# Substitutions in a nanobody designed against ATP synthase subunit delta

The target was ATP synthase subunit delta from a Holophagales bacterium.

Target sequence: MIYRYARPYAQALMGAAGSLEVAQATRDELTAFAEAMRVVPRLGRMASNPGVPPATKRAVVDEIAGMQGAGALAQRMLRLLLDNYRLVHLPAILEAIDELLDRAHGVVSATVTAAEELDEEQRARLERALEQLSGAEVRLEARVDPSLIGGFVAQFGSYRYDASVRGQLAVLESRLTTESATAAAEA

Starting nanobody, numbered sequentially along the chain: QVQLQESGGGLVQPGGSLRLSCAASGREFRIILMSWFRQAPGKEREFVAVALGTEANSFYADSVQGRFTVSRDDAKNTVYLQMNSLKPEDTAVYYCAILVSRGSSSATLYWGQGTQVTVSA

The two are predicted to dock like this:
């Protein structure tokens, strides 16, 4: 939906930035502008209103960007979005930028659900293990689910690794059922 | 942290005027937006006005356009709301809202405690 139109703008920003540092800084500046639109929803309505002269729209956007200290790339991106009636989609564009920044950093997001809260040492060991398994830097989000009984379940990308006590009990039960069926057939 | 102090509210008859002010103080910060909101009893908080550096670029809710004027004094970190031709429907608690930046971080919104404006005969 709206997100599939956001990606070309995010890709344009990444290309125009020329470095990861500039892309990150520009992303932060665009986020500050998005917060201004959240505070004053009339900014988005003004930007989307064809009855407002384009010069008036640009003057307001330029003044806000200037007050926040936005750099040249952020200002050019805001003008591009304004001129194409996409300024109200800035939050979705920022999400797309974040995805591209994560990929450029070689970061893979992982969700780990554990039976008990992980302490710092357990978290660090798990991050290192997942990084070795995936071959990439891992951003870990931890959750607690006591129904696991013990251990953890890790999910990243299309992979799911179940090292919980609940999961091990389910595997053992399946093996006993399968082995019984196999023994009966051989007999 | 940023602290906001509103003043200037009160009781006034229909057709009268009030001038609200809101001063921001605290550690070093850069102000992005200075705005006014209001909340009447039983209603949601609504936008009233936003002050930009160029007064011609400031804008207002339709219900107050032509009667209210917003301005800012950046040297004092203060926003003003001049309210003329007041009507009973302008009765509300008026809040200033100031969006600030600290360095390269994302912006933070601060709200004042509010000042009561009452318009009645």
């Amino acid at each position: 939906m709206i997100y599939r139109y956001a990606r070309p703008y995010a890709q344009a920003l990444m290309g125009a930035a020329g470095s990861l540092e500039v892309a990150q800084a520009t992303r932060d500046e665009l986020t500050a502008f998005a917060e201004a639109m959240r505070v004053v929803p009339r900014l988005g309505r003004m930007a989307s209103n064809p009855g407002v002269p384009p010069a008036t729209k640009r003057a307001v956007v330029d003044e806000i960007a200037g007050m926040q200290g936005a750099g040249a790339l952020a200002q050019r991106m805001l003008r591009l979005l304004l001129d194409n009636y996409r300024l109200v989609h800035l939050p979705a564009i920022l999400e797309a930028i974040d995805e591209l920044l994560d990929r450029a950093h070689g970061v893979v997001s992982a969700t780990v659900t554990a039976a008990e809260e992980l302490d710092e040492e357990q978290r660090a060991r798990l991050e290192r293990a997942l990084e070795q398994l995936s071959g990439a830097e891992v951003r870990l989000e931890a959750r607690v689910d006591p129904s696991l009984i013990g251990g953890f379940v890790a999910q990243f990308g299309s992979y799911r690794y179940d090292a919980s006590v609940r999961g091990q009990l389910a595997v053992l039960e399946s093996r006993l059922t399968t082995e019984s069926a196999t023994a009966a057939a051989e007999a | 942290q940023v602290q906001l102090q509103e003043s200037g509210g009160g009781l006034v008859q229909p057709g009268g005027s009030l001038r609200l002010s809101c001063a921001a103080s605290g550690r070093e910060f850069r102000i992005i937006l200075m705005s006014w909101f209001r909340q009447a009893p039983g209603k949601e908080r609504e936008f009233v006005a936003v002050a930009l550096g160029t007064e011609a670029n400031s804008f207002y809710a339709d219900s107050v356009q032509g009667r209210f004027t917003v301005s800012r004094d950046d040297a004092k970190n203060t926003v003003y709301l001049q309210m003329n031709s007041l009507k009973p429907e302008d009765t509300a608690v008026y809040y200033c809202a100031i969006l600030v930046s600290r360095g390269s971080s994302s912006a933070t919104l601060y709200w004042g405690q509010g000042t009561q404006v009452t318009v009645s005969a």

Every structure and outcome here reflects a computed view of the interface, with nothing measured at the bench.

## 1. Proline at position 52

The first variant had proline in place of Leu52, a CDR2 residue that rested against the target's Val60. The complex was predicted to be far less stable, and no reliable binding pose emerged. Proline has little reach and constrains the backbone, so it may have distorted a loop whose next residues hydrogen-bonded to the target's Glu63. Leucine stayed.

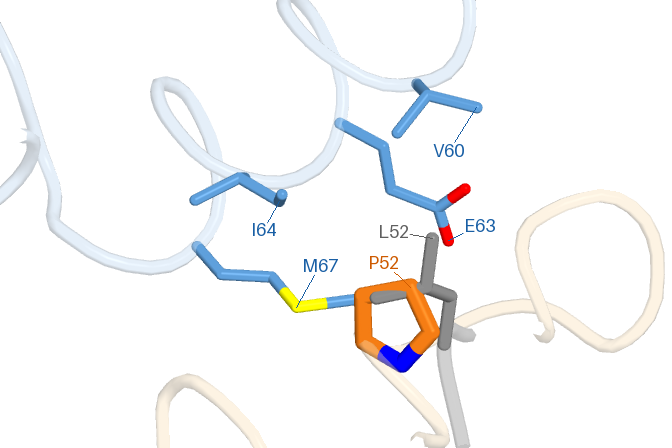
Proline in place of Leu52, overlaid on the earlier pose near Val60, Glu63, Ile64 and Met67, with the old side chain gray, the new one orange and target residues blue. Here and below, any dashes link polar atoms that lie close in one sampled model; some don't hold up in repeat predictions, and the text doesn't count them.

## 2. Methionine at position 52

This variant put methionine in place of the same Leu52, the neighbor of target Val60. Against the baseline, it won on predicted binding by a wide margin.

Met52 lay along the target's Glu63 and Ile64, and its flexible, unbranched chain probably fitted that helix better. In CDR3, Ser104 gained hydrogen bonds to target Glu29 and Gln68, while Leu99 lost touch with target Val39. This became the baseline.

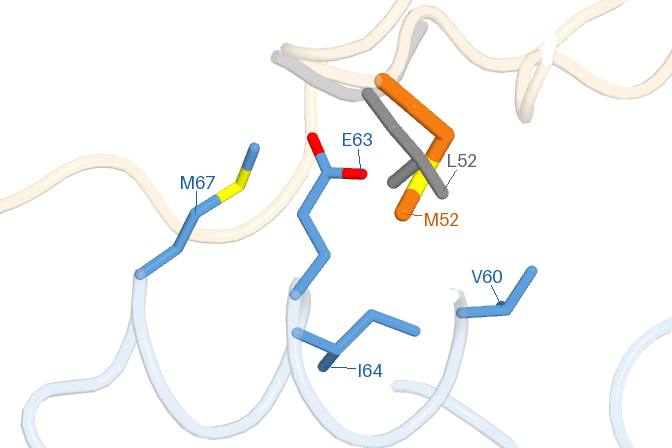
Methionine in place of Leu52, with the target's Val60, Glu63, Ile64 and Met67.

## 3. Methionine at position 59

Next came methionine in place of Phe59, a CDR2 residue touching the target's Leu43 and Val60. Put simply, the nanobody was expected to stick more tightly.

Met59 kept Leu43 and reached the target's Arg42, while Met52 took over the contact with Val60. A pliable chain may have followed this surface more closely than a rigid ring could. The substitution was carried forward.

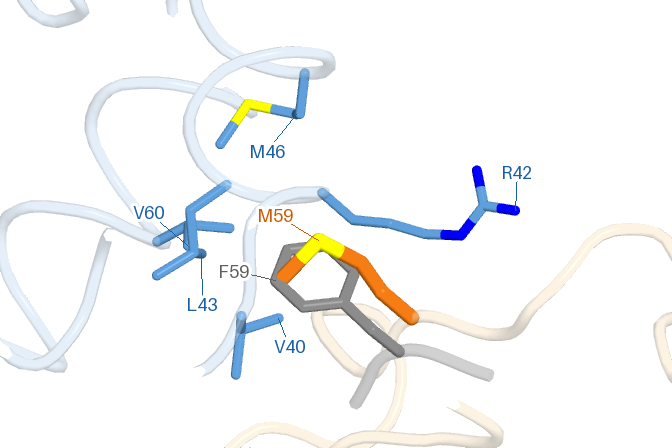
Methionine in place of Phe59, among target residues Val40, Arg42, Leu43, Met46 and Val60.

## 4. Valine at 31 and arginine at 99

Valine in place of Ile31, in CDR1, came with arginine in place of Leu99, in CDR3. Ile31 had only grazed the target's Met67, whereas Leu99 sat against its Glu35 and Ala36. Predicted binding dropped steeply, and the nanobody could not be placed with confidence.

Arginine was the likelier cause, since burying a long, charged side chain against Ala36 could be costly even with a glutamate nearby, but neither substitution was tested alone. Both were dropped.

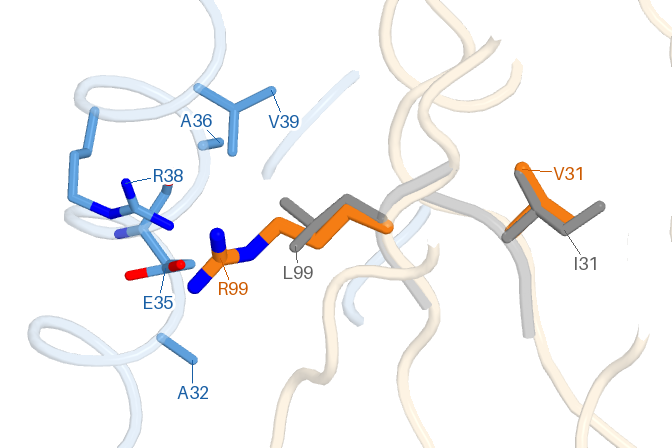
Arginine in place of Leu99 and valine in place of Ile31, overlaid on the earlier pose with target Ala32, Glu35, Ala36, Arg38 and Val39.

## 5. Lysine at 53 and phenylalanine at 57

CDR2 received lysine in place of Gly53 and phenylalanine in place of Asn57. Gly53 had hydrogen-bonded through its backbone to the target's Glu63, and Asn57 had bonded to the same glutamate while touching Val60. Compared with the baseline, the variant showed a gain in predicted affinity.

Lys53 kept the backbone bond and laid its side chain along Glu63 and Met67. Phe57 gave up the hydrogen bond but covered Ala59 and Val60, and the binder's Met59 reached target Met46. The added nonpolar contact plausibly outweighed the losses, which included Leu33's contact with target Ile64 and Ser104's bond to Glu29. Both substitutions were kept, though their separate contributions were unknown.

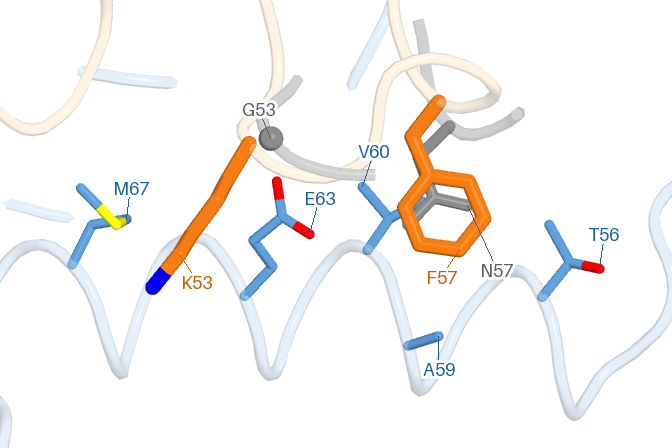
Phenylalanine in place of Asn57 and lysine in place of Gly53, with target Thr56, Ala59, Val60, Glu63 and Met67.

## 6. Isoleucine at position 106

Here CDR3 carried isoleucine in place of Ser106, which had no lasting contact with the target. The modelled complex was about as stable as before.

Ile106 found no partner either, so its extra nonpolar surface presumably went unused. Nearby, Ser104 gained hydrogen bonds to target Glu29 and Gln68 without evident benefit. The baseline stood.

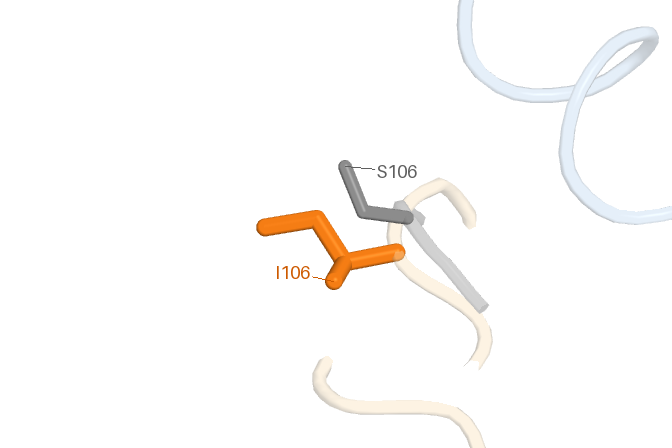
Isoleucine in place of Ser106, with no target residue near enough to be drawn.

## 7. Phenylalanine at position 59

This variant had phenylalanine in place of Met59, which by now touched the target's Arg42, Leu43 and Met46. It lost to the baseline on predicted binding.

The ring met Val40, Arg42 and Leu43 but missed Met46, and the framework's Phe47 lost contact with Arg42. Methionine had now been favored over phenylalanine in two backgrounds, suggesting that this patch suited a flexible chain. Met59 stayed.

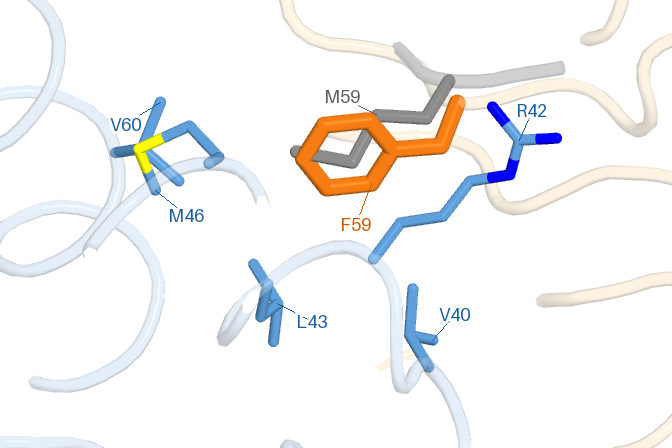
Phenylalanine in place of Met59, beside target Val40, Arg42, Leu43, Met46 and Val60.

## 8. Arginine at position 35

The substitution was arginine in place of Ser35, at the end of CDR1, where the serine just brushed the target's Val39. The nanobody was predicted to hold on far less tightly, with no dependable pose.

Val39 was already flanked by the binder's Phe37 and Leu109, so there was probably neither room nor a polar partner for a large, charged side chain. Serine was retained.

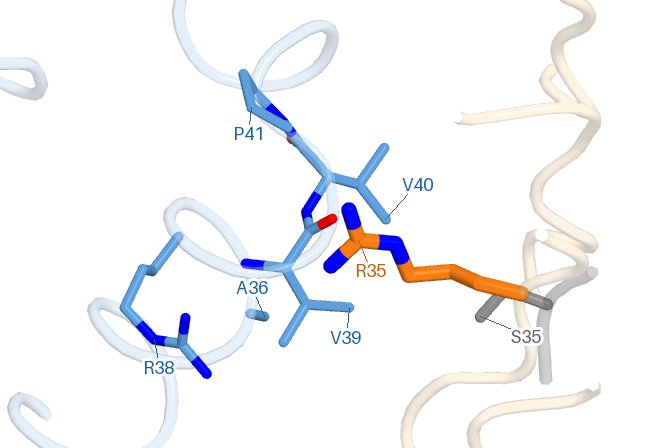
Arginine in place of Ser35, overlaid on the earlier pose near target Ala36, Arg38, Val39, Val40 and Pro41.

## 9. Threonine at 100 and valine at 101

CDR3 took threonine in place of Val100 and valine in place of Ser101. Val100 had made no consistent target contact, and Ser101 had only skimmed the target's Gln68. Computed binding rose.

Val101 settled against Gln68, while Thr100 remained off the target. The binder's Ile32 replaced its Arg30 against target Met67, and Ser104 recovered its bond to Glu29. Valine's fuller contact was the more obvious explanation, but threonine could have helped by shaping the loop. The pair entered the baseline together.

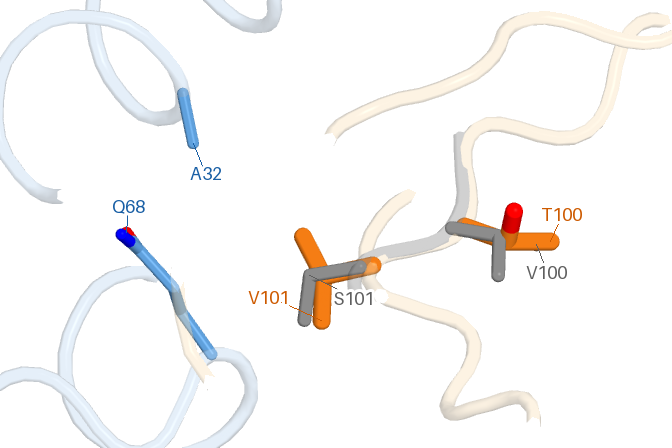
Valine in place of Ser101 and threonine in place of Val100, with the target's Ala32 and Gln68.

## 10. Tyrosine at 52 and isoleucine at 99

Tyrosine in place of Met52 was combined with isoleucine in place of Leu99. The methionine had contacted target Glu63 and Ile64, and the leucine Glu35 and Ala36. Relative to the baseline, the variant showed a large loss of predicted affinity and had no convincing pose.

A bulky ring at 52 or branching next to the backbone at 99 could each have disturbed the fit, and the pairing could not separate them. Neither was kept.

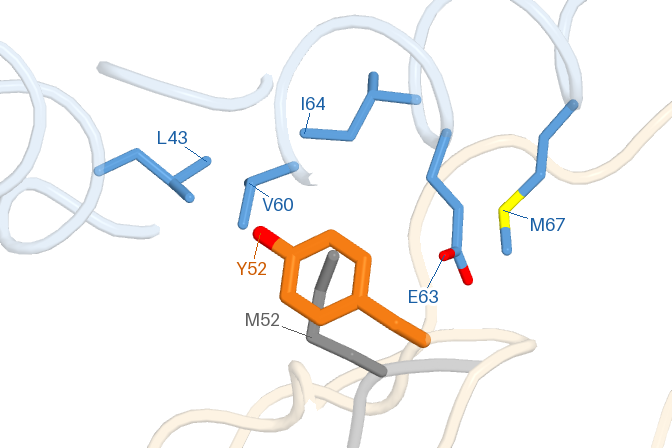
Tyrosine in place of Met52, with target Leu43, Val60, Glu63, Ile64 and Met67.

## 11. Phenylalanine at 99 and glycine at 105

This CDR3 variant had phenylalanine in place of Leu99, which lay on target Glu35 and Ala36, and glycine in place of Ser105, which lay on Asp28 and Glu29. The complex was computed to be less stable.

Phe99 kept leucine's partners and added Val39, but the binder's Leu33 lost that same valine. Gly105 only grazed Asp28 and Ala32, and Ser104 came away from Glu29. The ring may have crowded its neighbors, or glycine may have loosened the loop. The baseline was unchanged.

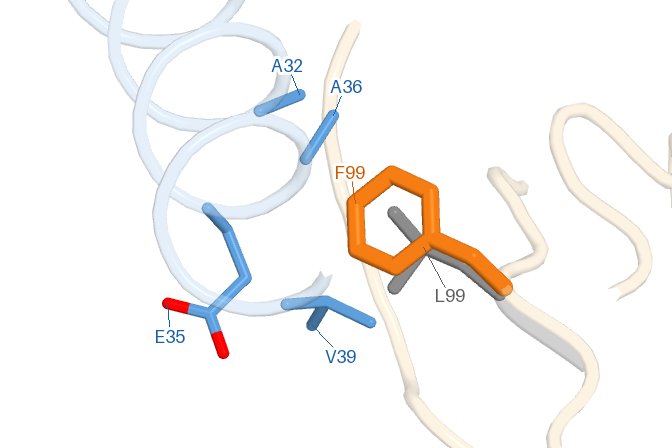
Phenylalanine in place of Leu99, near target Ala32, Glu35, Ala36 and Val39.

## 12. Asparagine at position 104

Next was asparagine in place of Ser104. This CDR3 serine touched the target's Glu29 and Gly69, hydrogen-bonding to Glu29 and, through its backbone, to Gln68. The variant roughly tied with the baseline on predicted binding.

Asn104 reproduced all those contacts, suggesting that either small polar side chain could serve. Serine remained.

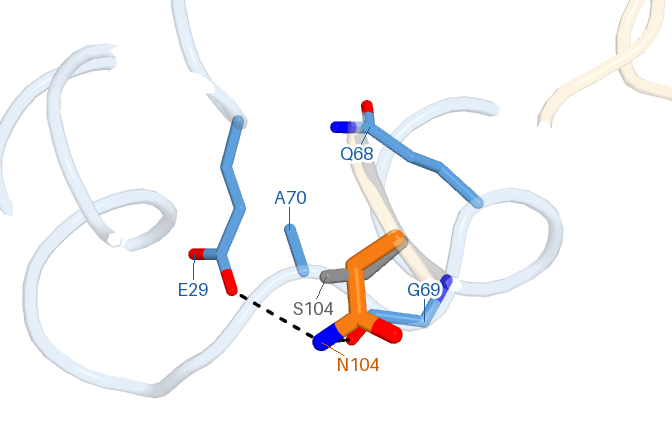
Asparagine in place of Ser104, with target Glu29, Gln68, Gly69 and Ala70.

## 13. Tyrosine at 52 and arginine at 54

Tyrosine in place of Met52 was now paired with arginine in place of Thr54, also in CDR2. Met52 had rested on target Glu63 and Ile64, and Thr54 had hydrogen-bonded to Glu63 through both backbone and side chain. The nanobody was expected to stick much less tightly.

Tyr52 touched Val60, Glu63 and Ile64, but Arg54 hardly reached Glu63 despite their opposite charges, and Ser104 lost its bonds to Glu29 and Gln68. Losing threonine's short-range hydrogen bonds was a plausible cause, although the tyrosine could also have shifted the loop. Both were discarded.

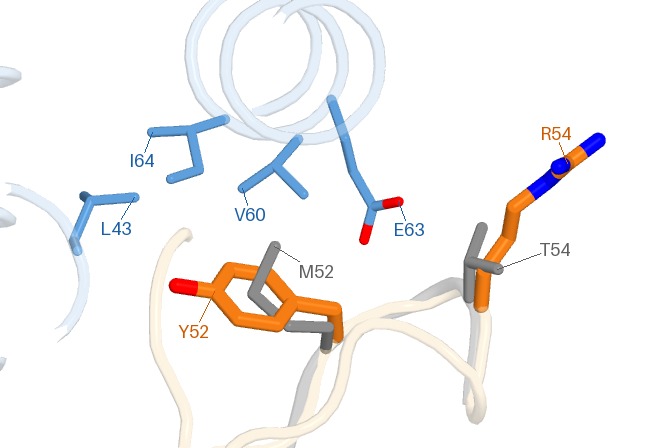
Tyrosine in place of Met52 and arginine in place of Thr54, with target Leu43, Val60, Glu63 and Ile64.

## 14. Histidine at position 32

CDR1 was given histidine in place of Ile32, which nestled against the target's Met67 and Gln68. Modelled binding fell sharply.

His32 kept both contacts and even added a hydrogen bond to Gln68, so its own contacts did not explain the result. Ser104 lost its hold on Glu29 and Gln68, hinting that the polar ring unsettled CDR3 where both loops approached the glutamine. Isoleucine stayed.

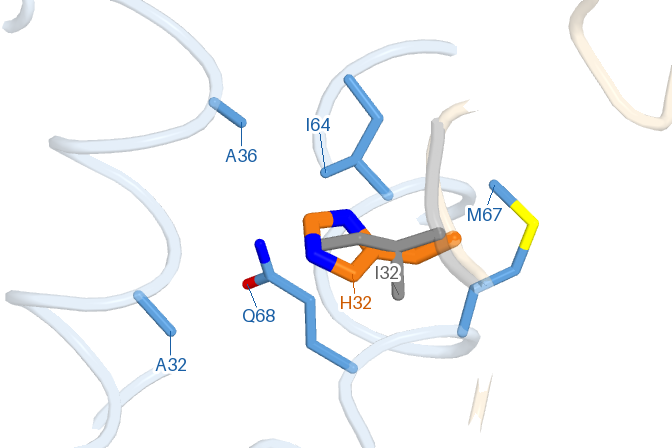
Histidine in place of Ile32, among target Ala32, Ala36, Ile64, Met67 and Gln68.

## 15. Tryptophan at 59 and isoleucine at 99

This variant had tryptophan in place of Met59 and isoleucine in place of Leu99, replacing the partners of target Arg42, Leu43 and Met46 and of Glu35 and Ala36, respectively. It showed a large loss of predicted affinity against the baseline, and no trustworthy pose was found.

Tryptophan may have been too bulky where even phenylalanine had trailed methionine. However, both variants containing Ile99 lacked a reliable pose, so it was equally suspect. Neither was carried forward.

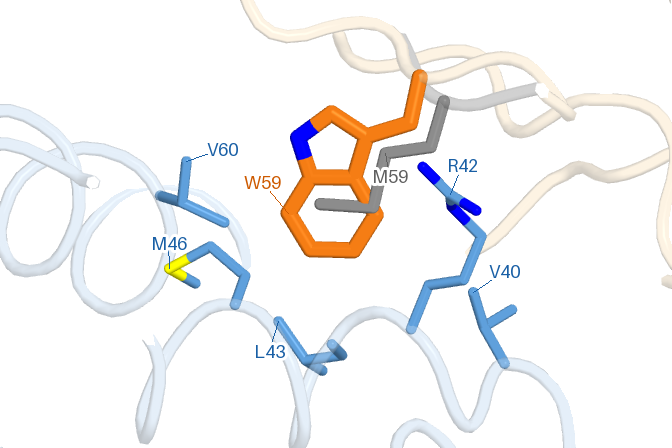
Tryptophan in place of Met59, with target Val40, Arg42, Leu43, Met46 and Val60.

## 16. Valine at 32 and histidine at 57

Valine in place of Ile32, the neighbor of target Met67 and Gln68, came with histidine in place of Phe57, which covered Ala59 and Val60. The predicted complex was about as stable as before.

Val32 kept only Gln68. His57 preserved the ring's contacts and added a hydrogen bond to Glu63, while the binder's Met59 lost target Met46. Either both substitutions were mild or their effects offset each other. The baseline was retained.

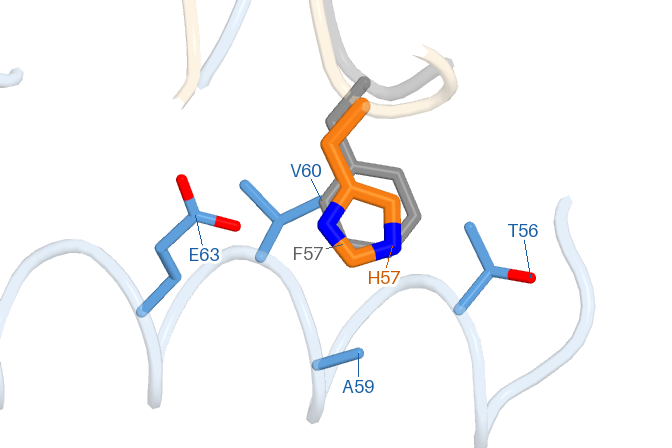
Histidine in place of Phe57, beside target Thr56, Ala59, Val60 and Glu63.

## 17. Valine at 32 and glycine at 105

Here valine in place of Ile32 accompanied glycine in place of Ser105. The old residues had touched target Met67 and Gln68, and Asp28 and Glu29, respectively. Predicted binding was essentially tied with the baseline.

Val32 again gave up Met67, Gly105 made only glancing contacts, and Ser104 lost its bonds to Glu29 and Gln68. Those contacts therefore seemed dispensable here, so their loss alone was a weak explanation for variants 13 and 14. The tie also pointed toward Phe99 as the likelier problem in variant 11. The baseline stood.

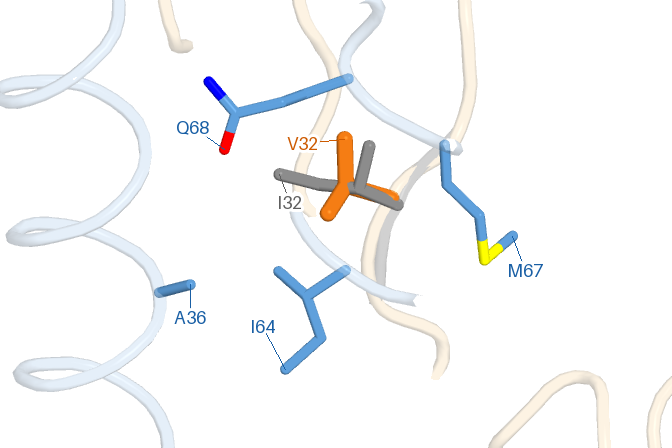
Valine in place of Ile32, with target Ala36, Ile64, Met67 and Gln68.

## 18. Threonine at 32 and alanine at 101

Threonine in place of Ile32 was combined with alanine in place of Val101. Both old residues had leaned on the target's Gln68, and Ile32 also on Met67. The nanobody was predicted to stick less tightly.

Thr32 kept isoleucine's partners, but Ala101 no longer reached the target. The binder's Leu33 lost Val39, its Met59 lost Met46, and Ser104 lost its backbone bond to Gln68. Thinner nonpolar cover around Gln68 may have been responsible, through either substitution or both. Neither was kept.

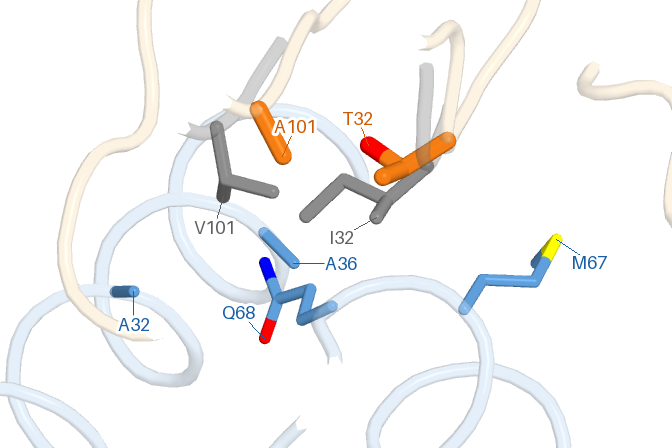
Threonine in place of Ile32 and alanine in place of Val101, with target Ala32, Ala36, Met67 and Gln68.

## The resulting design

The best design was variant 9, carrying Met52, Lys53, Phe57, Met59, Thr100 and Val101. It was predicted to bind far better than the starting nanobody, with a confidently modelled interface.

Final sequence: QVQLQESGGGLVQPGGSLRLSCAASGREFRIILMSWFRQAPGKEREFVAVAMKTEAFSMYADSVQGRFTVSRDDAKNTVYLQMNSLKPEDTAVYYCAILTVRGSSSATLYWGQGTQVTVSA

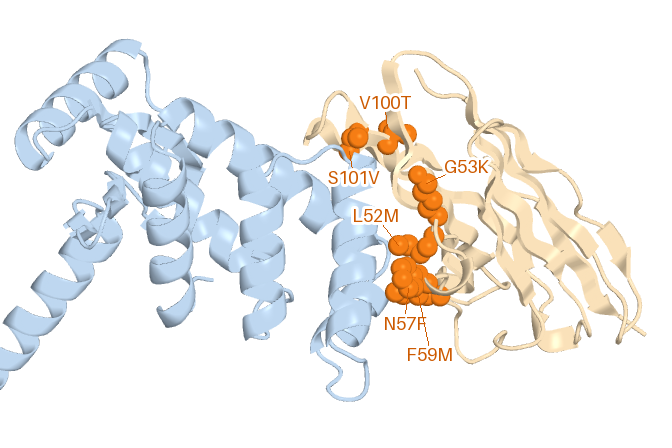
The whole final complex, with the target pale blue, the binder pale orange and side chains that differ from the start as orange spheres.

## What this target wants from a binder

The predictions favored close nonpolar contact with the target's helices, with CDR2 supplying most of the gains. The clearest preferences were for flexible methionines, at binder position 52 against target Glu63 and Ile64 and at 59 against Arg42, Leu43 and Met46. Lysine at 53 together with a ring at 57 was also favored, covering Met67, Ala59 and Val60, while Lys53 and Thr54 hydrogen-bonded to Glu63.

Around the target's Gln68, the models favored aliphatic side chains: isoleucine or valine at 32, and valine at 101 alongside Thr100. Leu99 was best left against Glu35 and Ala36, though its replacements were only tried with other substitutions. The binder's Leu33, Phe37, Phe47, Val50 and Leu109, never varied, covered target Val39 and Val40. Positions 104 to 106 were more forgiving.

The predictions argued against proline at 52, arginine at 35, histidine at 32 and phenylalanine at 59. Less directly, they disfavored large rings at 52, 59 or 99, isoleucine at 99, and arginine at 54 or 99. Throughout, a side chain's fit appeared to matter more for predicted binding than an extra hydrogen bond or a nearby opposite charge.